# Editing a minibinder against a Mycobacteriaceae trypsin

A catalytic serine, the hallmark of trypsin-like proteases, marks the binding site on this trypsin from Mycobacteriaceae. Every structure and binding outcome described here is computed, not measured.

Target sequence: MSVASRLCGGLGMAALAAVTLAPSALADGPLVFPGMEIIQGTQSCTLGFVDPDARFGLTAGHCAMDTDGPVYDSAGNVIGVLVIAGSNLRDGDRIDGTKYVIDYEAIKFRNDVAINDILPNGIRLERGSGIQPHTGLPVCRNGVTTGESCGTVTTVNNGWFEIDGLPADHGDSGSPVYAITSPGHGAIVGIARGTTRSVETGVVQTTAISWSTVVNQLREDLEKAPDAPPPPGHSPAPTTLPAPEDATFA

Starting 67-residue minibinder: MSNPYFYISEEAKKKFIDYLKKEGYPEDFIKKLIEFVEMNYNLKDKTDEEGLEILKNRFKPREVENI

Here is the predicted structure of the unmutated complex.
């Protein structure tokens, strides 16, 4: 009903929900943003990145370990679905920095959720800066459990890096790790995935998958998906691919 | 090849190459790793011994925990 498309604005209450010819999301729908809690099966994690134009998000891959479908917000709303996930680590694994590590999940958001790329602390989270994690880089993380914390990159590994001075706890998986580029702006440099404990010293550090590694692995996995469109276009994959093994890049 | 924002001293690099050879890593792996380190590490404010220890730390074992 062409006029009823504005029915959302015809009466008092509908006026609030309806008044837009703009393609904007409805004001009363669920909101997604980086740093929010997301729930899949029994896992509580943090949404790490959103792309408002492509309507997808990124988090840690082990966040999908006991589900193959719906992603929920903390209010119990379905906000999207798992598209692809990859993880090649298990709790308690013993590794060193030569191991290629991936731990990511891509989520396609529902068409009717509002998407905001601003962290709870007001910083706009951006990609494409060219900043790579390197020793001495100051970084911050916004996670569901530990909130906003900042630390310093110590070790750069094969697709992942370690951070000193940045506490982490269960629920923080998937959190954006970012570098401040200017007032109110942060450049994503990684997705937090867990911690490491040095066998030799007992020192614990937060770990993250490097942003470029997540993006490259997502691109590769989407190209292998059975229904992936031919390049240069991308569309959601209908199936979850196995995690890649031992791609040595250094 | 050098990047002014990333730095490893020639002495630390030589010692790290020697360490990798002693550990039995193949020459092609060492070459790629050195290129990687030159593009990802800034050790300008470190002594050669500190820099070497940071580089060696990459190879030390860790236990992983999910969060």
């Amino acid at each position: 009903m062409s006029v009823a498309s504005r029915l959302c604005g015809g009466l008092g209450m509908a006026a609030l929900a309806a008044v837009t010819l703009a393609p904007s999301a409805l004001a009363d729908g669920p909101l997604v943003f980086p740093g929010m809690e997301i729930i899949q099966g029994t896992q509580s994690c943090t949404l790490g990145f959103v792309d408002p134009d492509a309507r997808f998000g990124l988090t840690a891959g082990h966040c999908a370990m006991d589900t193959d479908g719906p992603v929920y917000d903390s209010a119990g709303n379905v906000i999207g679905v798992l598209v692809i996930a990859g993880s090649n680590l298990r709790d308690g694994d013993r590794i060193d920095g030569t191991k290629y590590v991936i731990d990511y999940e891509a989520i396609k958001f529902r068409n009717d959720v509002a998407i905001n790329d601003i962290l709870p602390n007001g910083i706009r989270l951006e990609r494409g800066s060219g900043i790579q994690p390197h020793t001495g880089l100051p970084v911050c993380r916004n996670g569901v459990t530990t909130g906003e914390s900042c630390g310093t990159v110590t070790t750069v590994n094969n697709g992942w890096f370690e951070i000193d001075g940045l506490p982490a706890d269960h629920g923080d998986s998937g959190s954006p790790v970012y570098a401040i580029t200017s007032p109110g702006h942060g450049a994503i440099v990684g997705i937090a995935r867990g911690t490491t404990r040095s066998v030799e010293t007992g020192v614990v550090q937060t770990t993250a998958i490097s942003w470029s590694t997540v993006v490259n692995q997502l691109r590769e996995d989407l190209e292998k998906a059975p229904d992936a469109p031919p390049p240069p276009g991308h569309s959601p994959a209908p199936t979850t691919l196995p995690a890649p093994e031992d791609a040595t890049f250094a | 090849m050098s990047n002014p924002y990333f730095y490893i001293s020639e002495e630390a690099k030589k010692k790290f190459i020697d360490y990798l050879k002693k550990e039995g890593y193949p020459e092609d792996f060492i070459k790629k790793l050195i290129e990687f380190v030159e593009m990802n590490y800034n050790l300008k404010d470190k002594t050669d011994e500190e820099g070497l220890e940071i580089l060696k730390n990459r190879f030390k074992p860790r236990e992983v925990e999910n969060i």

The binder's C-terminal strand, residues 62–67, pairs with the target's backbone and ends against target S173. Its second and third helices and the loop between them lie near target T135 and V156. Each round edits the parent sequence, meaning the best design so far.

## Round 1: V64W

For the V64W variant, the predicted strength of binding stays about the same. Binder V64, midway along the strand, rests against target L89 and I95. Tryptophan keeps the backbone hydrogen bonds to target G92 and D93 and also reaches V101, W160, R193, T196 and T207. The site appears roomy, but the extra contact brings no clear benefit, and valine stays.

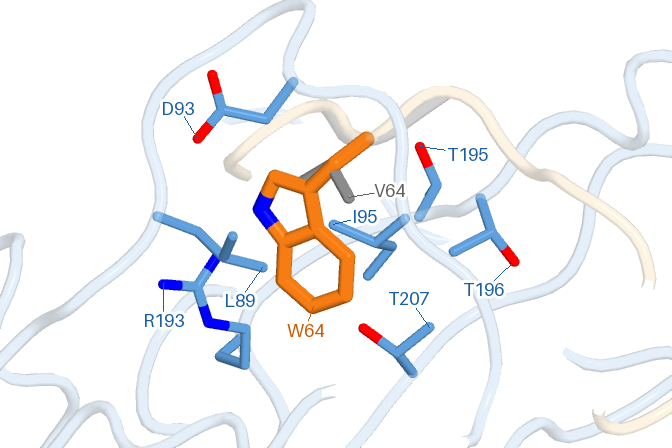
V64W with target L89, I95 and R193, showing the old side chain in gray, the new in orange and target residues in blue. Each close-up shows one of several predicted models, with close polar atoms joined by dashes; the text counts only contacts that most of the models share.

## Round 2: Y41L and P61I

Put simply, Y41L with P61I is predicted to make the binder stick far less tightly. In the parent's loops, Y41 touches target T135 and hydrogen-bonds to the V156 backbone, while P61 lies against target R94 and V199. The variant cannot be placed reliably, so neither edit can be singled out. Both are dropped.

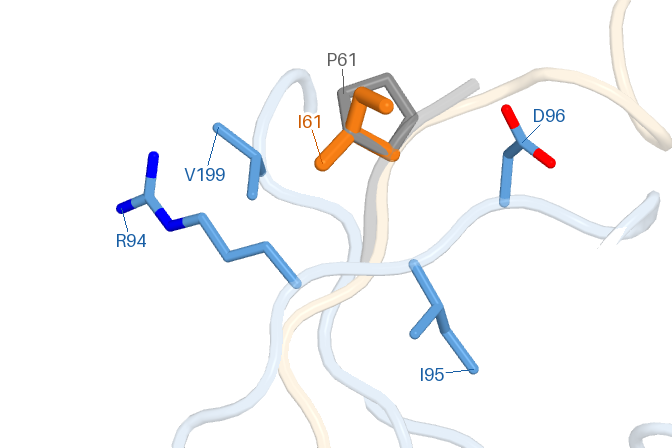
P61I with target R94, I95, D96 and V199.

## Round 3: K32E

Once K32E is introduced, the modelled interaction weakens. Neither residue at this second-helix position touches the target consistently, so contacts do not explain the cost of reversing the charge. Lysine stays.

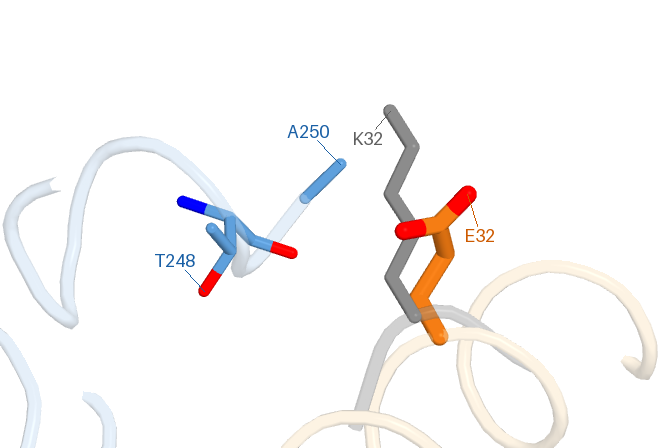
K32E with target T248 and A250.

## Round 4: A12L and N42G

With A12L and N42G on the binder, computed affinity roughly matches that of the parent sequence. Position 12, in the first helix, has no lasting target contact either way. Loop position 42 bonds to target T135 through its backbone, which glycine can also do. Neither edit is kept.

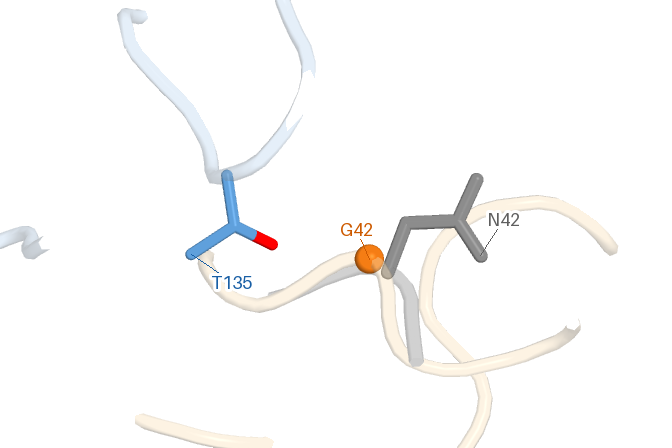
N42G with target T135.

## Round 5: I54P and V64L

For the I54P and V64L variant, the predicted strength of binding shrinks. Leucine retains valine's contacts and adds target R193 and T196, while position 54 only grazes the target before and after. The binder shifts, however, losing contacts with target H134, T135 and V156. Proline may distort the third helix, though its effect is not isolated. The pair is discarded.

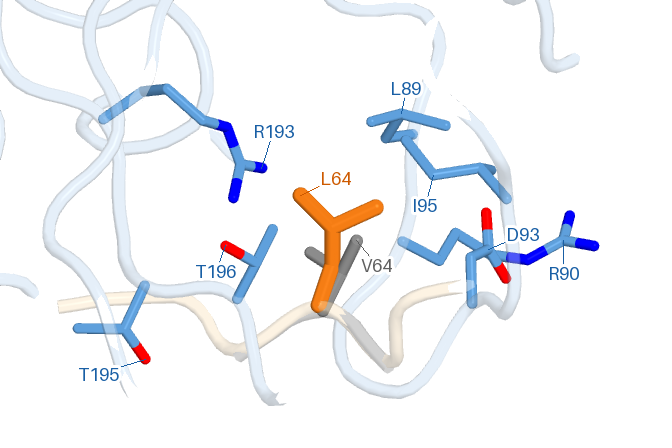
V64L with target L89, I95, R193 and T196.

## Round 6: R58M and V64F

R58M with V64F makes the binder stick more tightly in the prediction. In the third helix, M58 preserves the backbone bond to target G97 but gives up arginine's contacts with T155, V156 and N157. Binder F64 keeps the strand pairing and lies against target L89 and R193 instead of L89 and I95. Binder R62 also gains a hydrogen bond to target N157. Either edit could be responsible, and both enter the parent sequence.

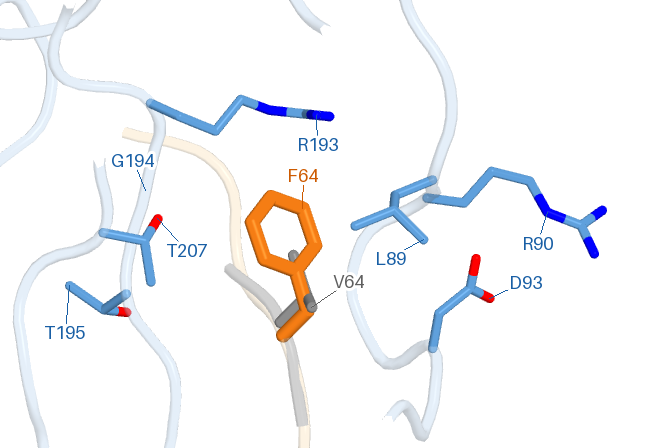
V64F with target L89, R90, R193 and G194.

## Round 7: Y41M

Once Y41M is introduced, the modelled interaction weakens sharply. The loop tyrosine sits against target T135 and V156 and hydrogen-bonds to the V156 backbone, whereas methionine merely brushes V156. This patch probably needs the combination of a rigid ring and a hydroxyl, so Y41 stays.

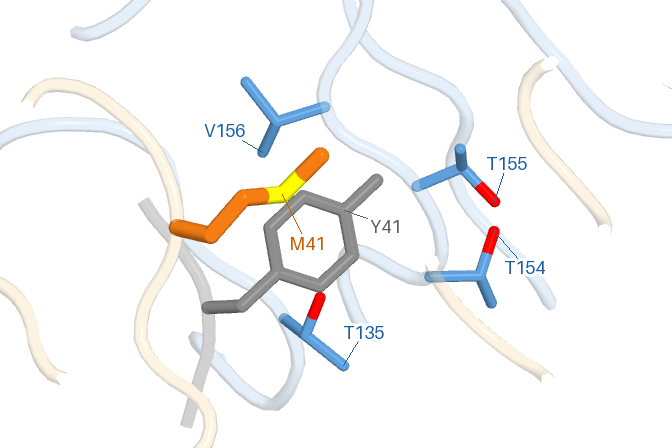
Y41M with target T135, T155 and V156.

## Round 8: R62V and E63D

With R62V and E63D on the binder, computed affinity falls far below that of the parent sequence. These strand residues originally form salt bridges, R62 with target E162 and E63 with target R197. Valine removes one charge and aspartate shortens the other's reach, a plausible explanation, although the variant has no dependable bound structure to inspect. Both are rejected.

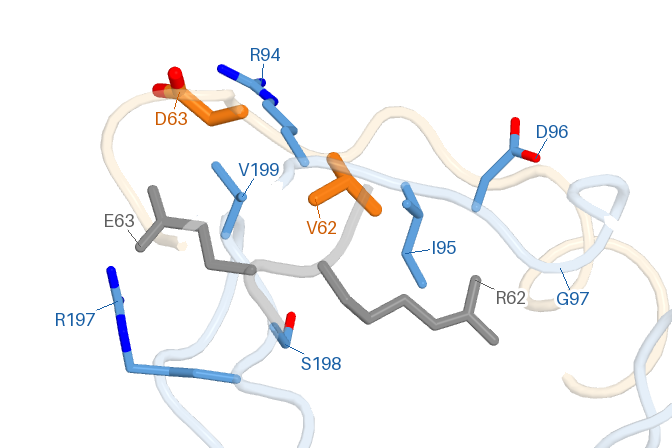
R62V and E63D laid onto the earlier design's pose, with target R94, I95 and R197.

## Round 9: M58D

For the M58D variant, the predicted strength of binding shrinks greatly, and no convincing complex emerges. Binder M58 nestles against target G97. Arginine and methionine both fit here, suggesting that a short acidic side chain is unsuitable, perhaps because target D96 is nearby. Methionine remains.

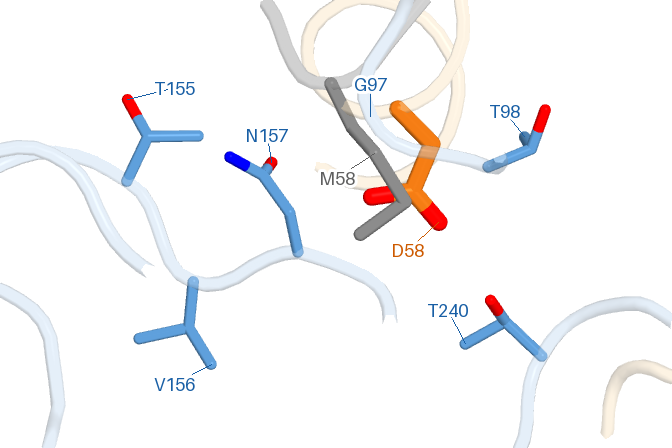
M58D with target G97, T98 and N157.

## Round 10: F36Y and N42Q

Put simply, F36Y with N42Q is expected to loosen the binder's hold. In the second helix, Y36 keeps target V156 and N157, adds T239 and L241, and hydrogen-bonds to the N157 backbone. Binder Q42 retains the backbone bond to target T135. These contacts do not explain the decline, although binder F6 does lose target H134. Neither edit is retained.

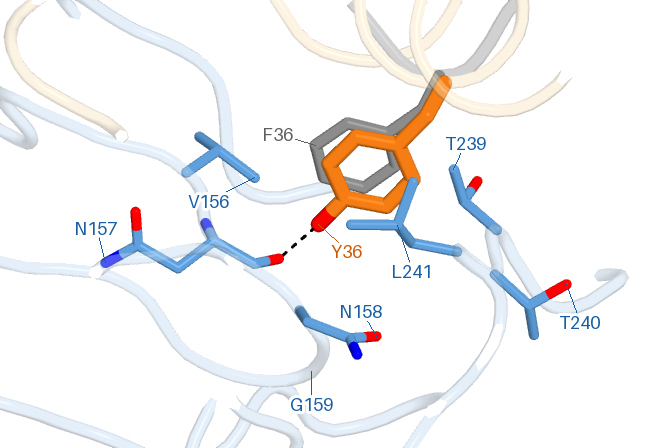
F36Y with target V156, N157, T239 and L241.

## Round 11: I67F

Once I67F is introduced, the modelled interaction persists essentially unaltered. The binder's last residue occupies a pocket lined by target A168, D169, D172, S173, R193 and G194. Phenylalanine also reaches A192 and T195 but loses backbone bonds to G171 and S173, changes that may offset each other. Isoleucine stays.

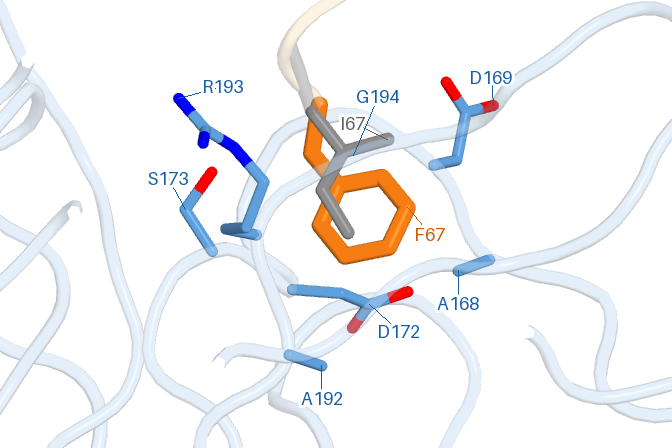
I67F with target A168, D169, S173 and A192.

## Round 12: F59K and N66T

With F59K and N66T on the binder, computed affinity drops steeply relative to the parent sequence. Third-helix position 59 trades aromatic contact with target T98 for a salt bridge to D96. On the strand, T66 still meets target H62 and D91 but lacks asparagine's hydrogen bond to R193. Either loss might outweigh the new charge pair, and both edits are dropped.

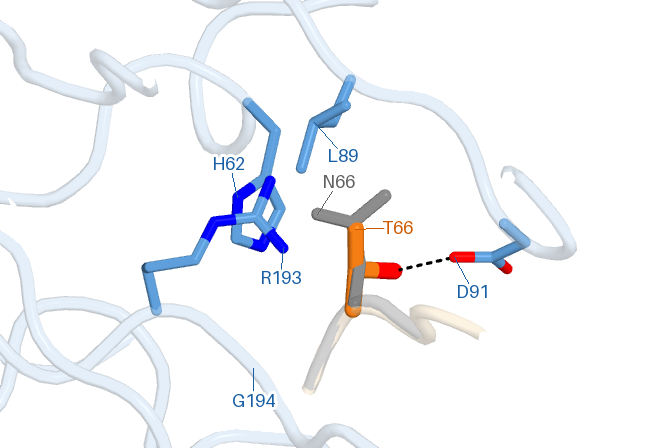
N66T with target H62, D91 and R193.

## Round 13: F6L

For the F6L variant, the predicted strength of binding grows. This loop position touches target H134 before and after, while binder F29 gains contact with target P244. The smaller hydrophobic side chain may let the binder settle more comfortably, though its own contact offers no explanation. F6L joins the parent sequence.

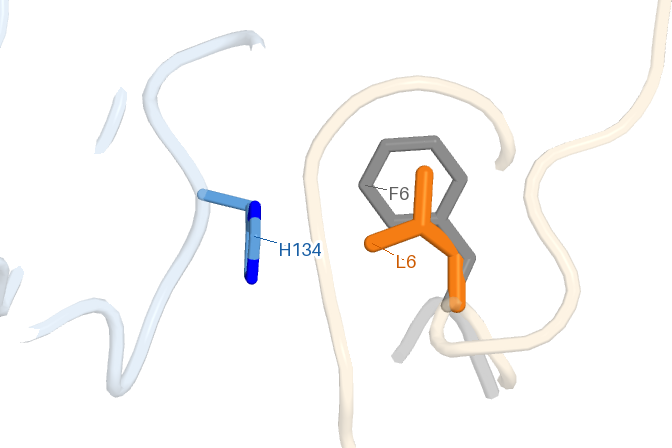
F6L with target H134.

## Round 14: F36W and E63H

F36W with E63H is predicted to make the binder stick much less tightly. W36 loses the parent's contact with target T239, and H63 exchanges the salt bridge to target R197 for contacts with G92 and R94. Binder L6 and N40 also lose their target contacts. Excess bulk, lost charge or both could be responsible. Neither edit is kept.

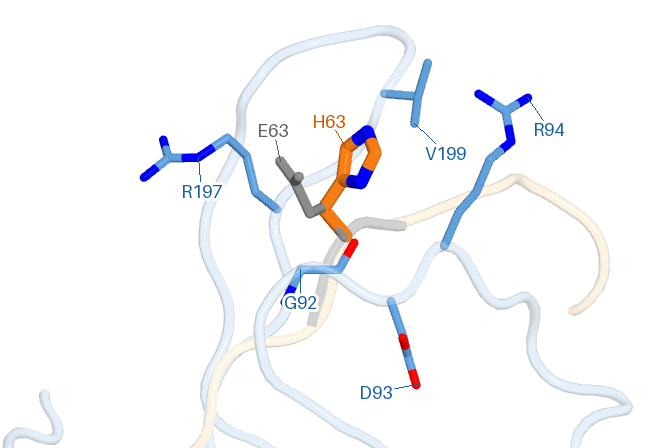
E63H with target G92, R94 and R197.

## Round 15: F64Y and E65A

Once F64Y and E65A are introduced, the modelled interaction holds about steady. Y64 adds hydrogen bonds to target R193. A65 removes a negative charge close to target D91 while keeping the backbone bond to T195. Binder N66 and I67 lose hydrogen bonds, possibly cancelling these gains, and the parent sequence stands.

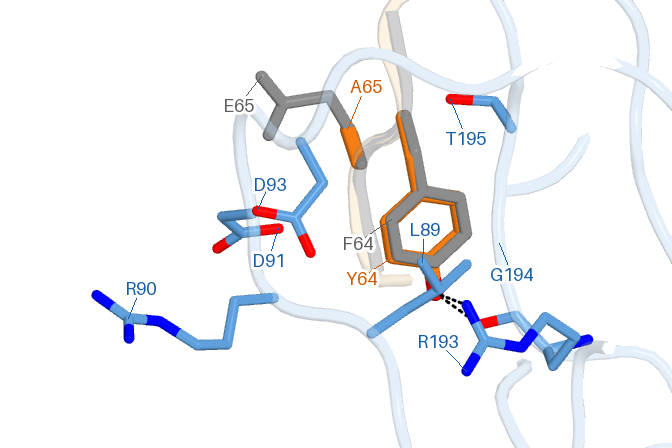
F64Y and E65A with target L89, D91, R193 and T195.

## Round 16: K60N

With K60N on the binder, computed affinity is greatly decreased relative to the parent sequence, and the bound position becomes uncertain. The loop lysine lies against target E200, its salt-bridge partner in the starting design. Shorter, neutral asparagine probably forfeits that attraction, so K60 stays.

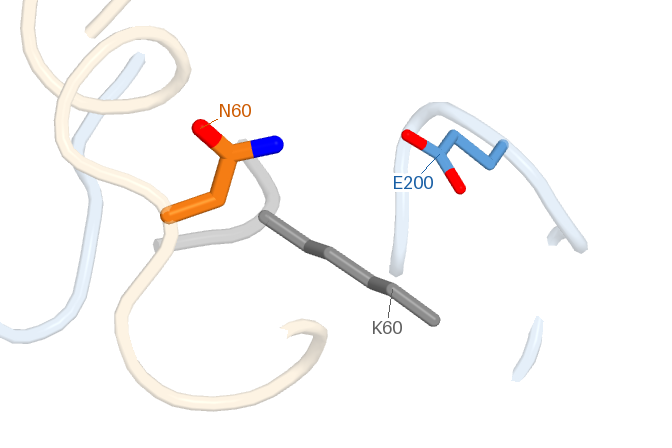
K60N laid onto the earlier design's pose, with target E200.

## The resulting design and the target's preferences

The best design comes from round 13 and carries F6L, R58M and V64F. It is predicted to bind far better than the start, through a confidently modelled interface.

Final sequence: MSNPYLYISEEAKKKFIDYLKKEGYPEDFIKKLIEFVEMNYNLKDKTDEEGLEILKNMFKPREFENI

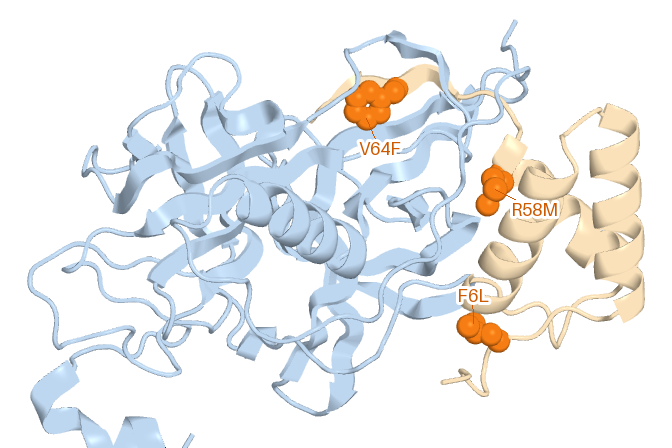
The whole final complex, with the target in pale blue, the binder in pale orange and the side chains changed by F6L, R58M and V64F as orange spheres.

The predictions favor a binder strand that pairs with the target's backbone and ends in a hydrophobic residue, isoleucine or phenylalanine, beside target S173. Binder position 64 accommodates aromatic rings. Charges should complement the target, with binder K60 near E200 and, judging from paired edits, R62 near E162 and E63 near R197. Paired edits likewise suggest keeping binder F36, F59, P61 and N66.

Away from the strand, the predictions favor binder Y41 against target T135 and V156, leucine at 6 against target H134, and a long side chain such as methionine at 58 against target G97. They disfavor acids at binder positions 32 and 58, removal of the Y41 ring, and possibly proline in the third helix. Larger side chains that simply touch more of the target do not reliably improve predicted binding.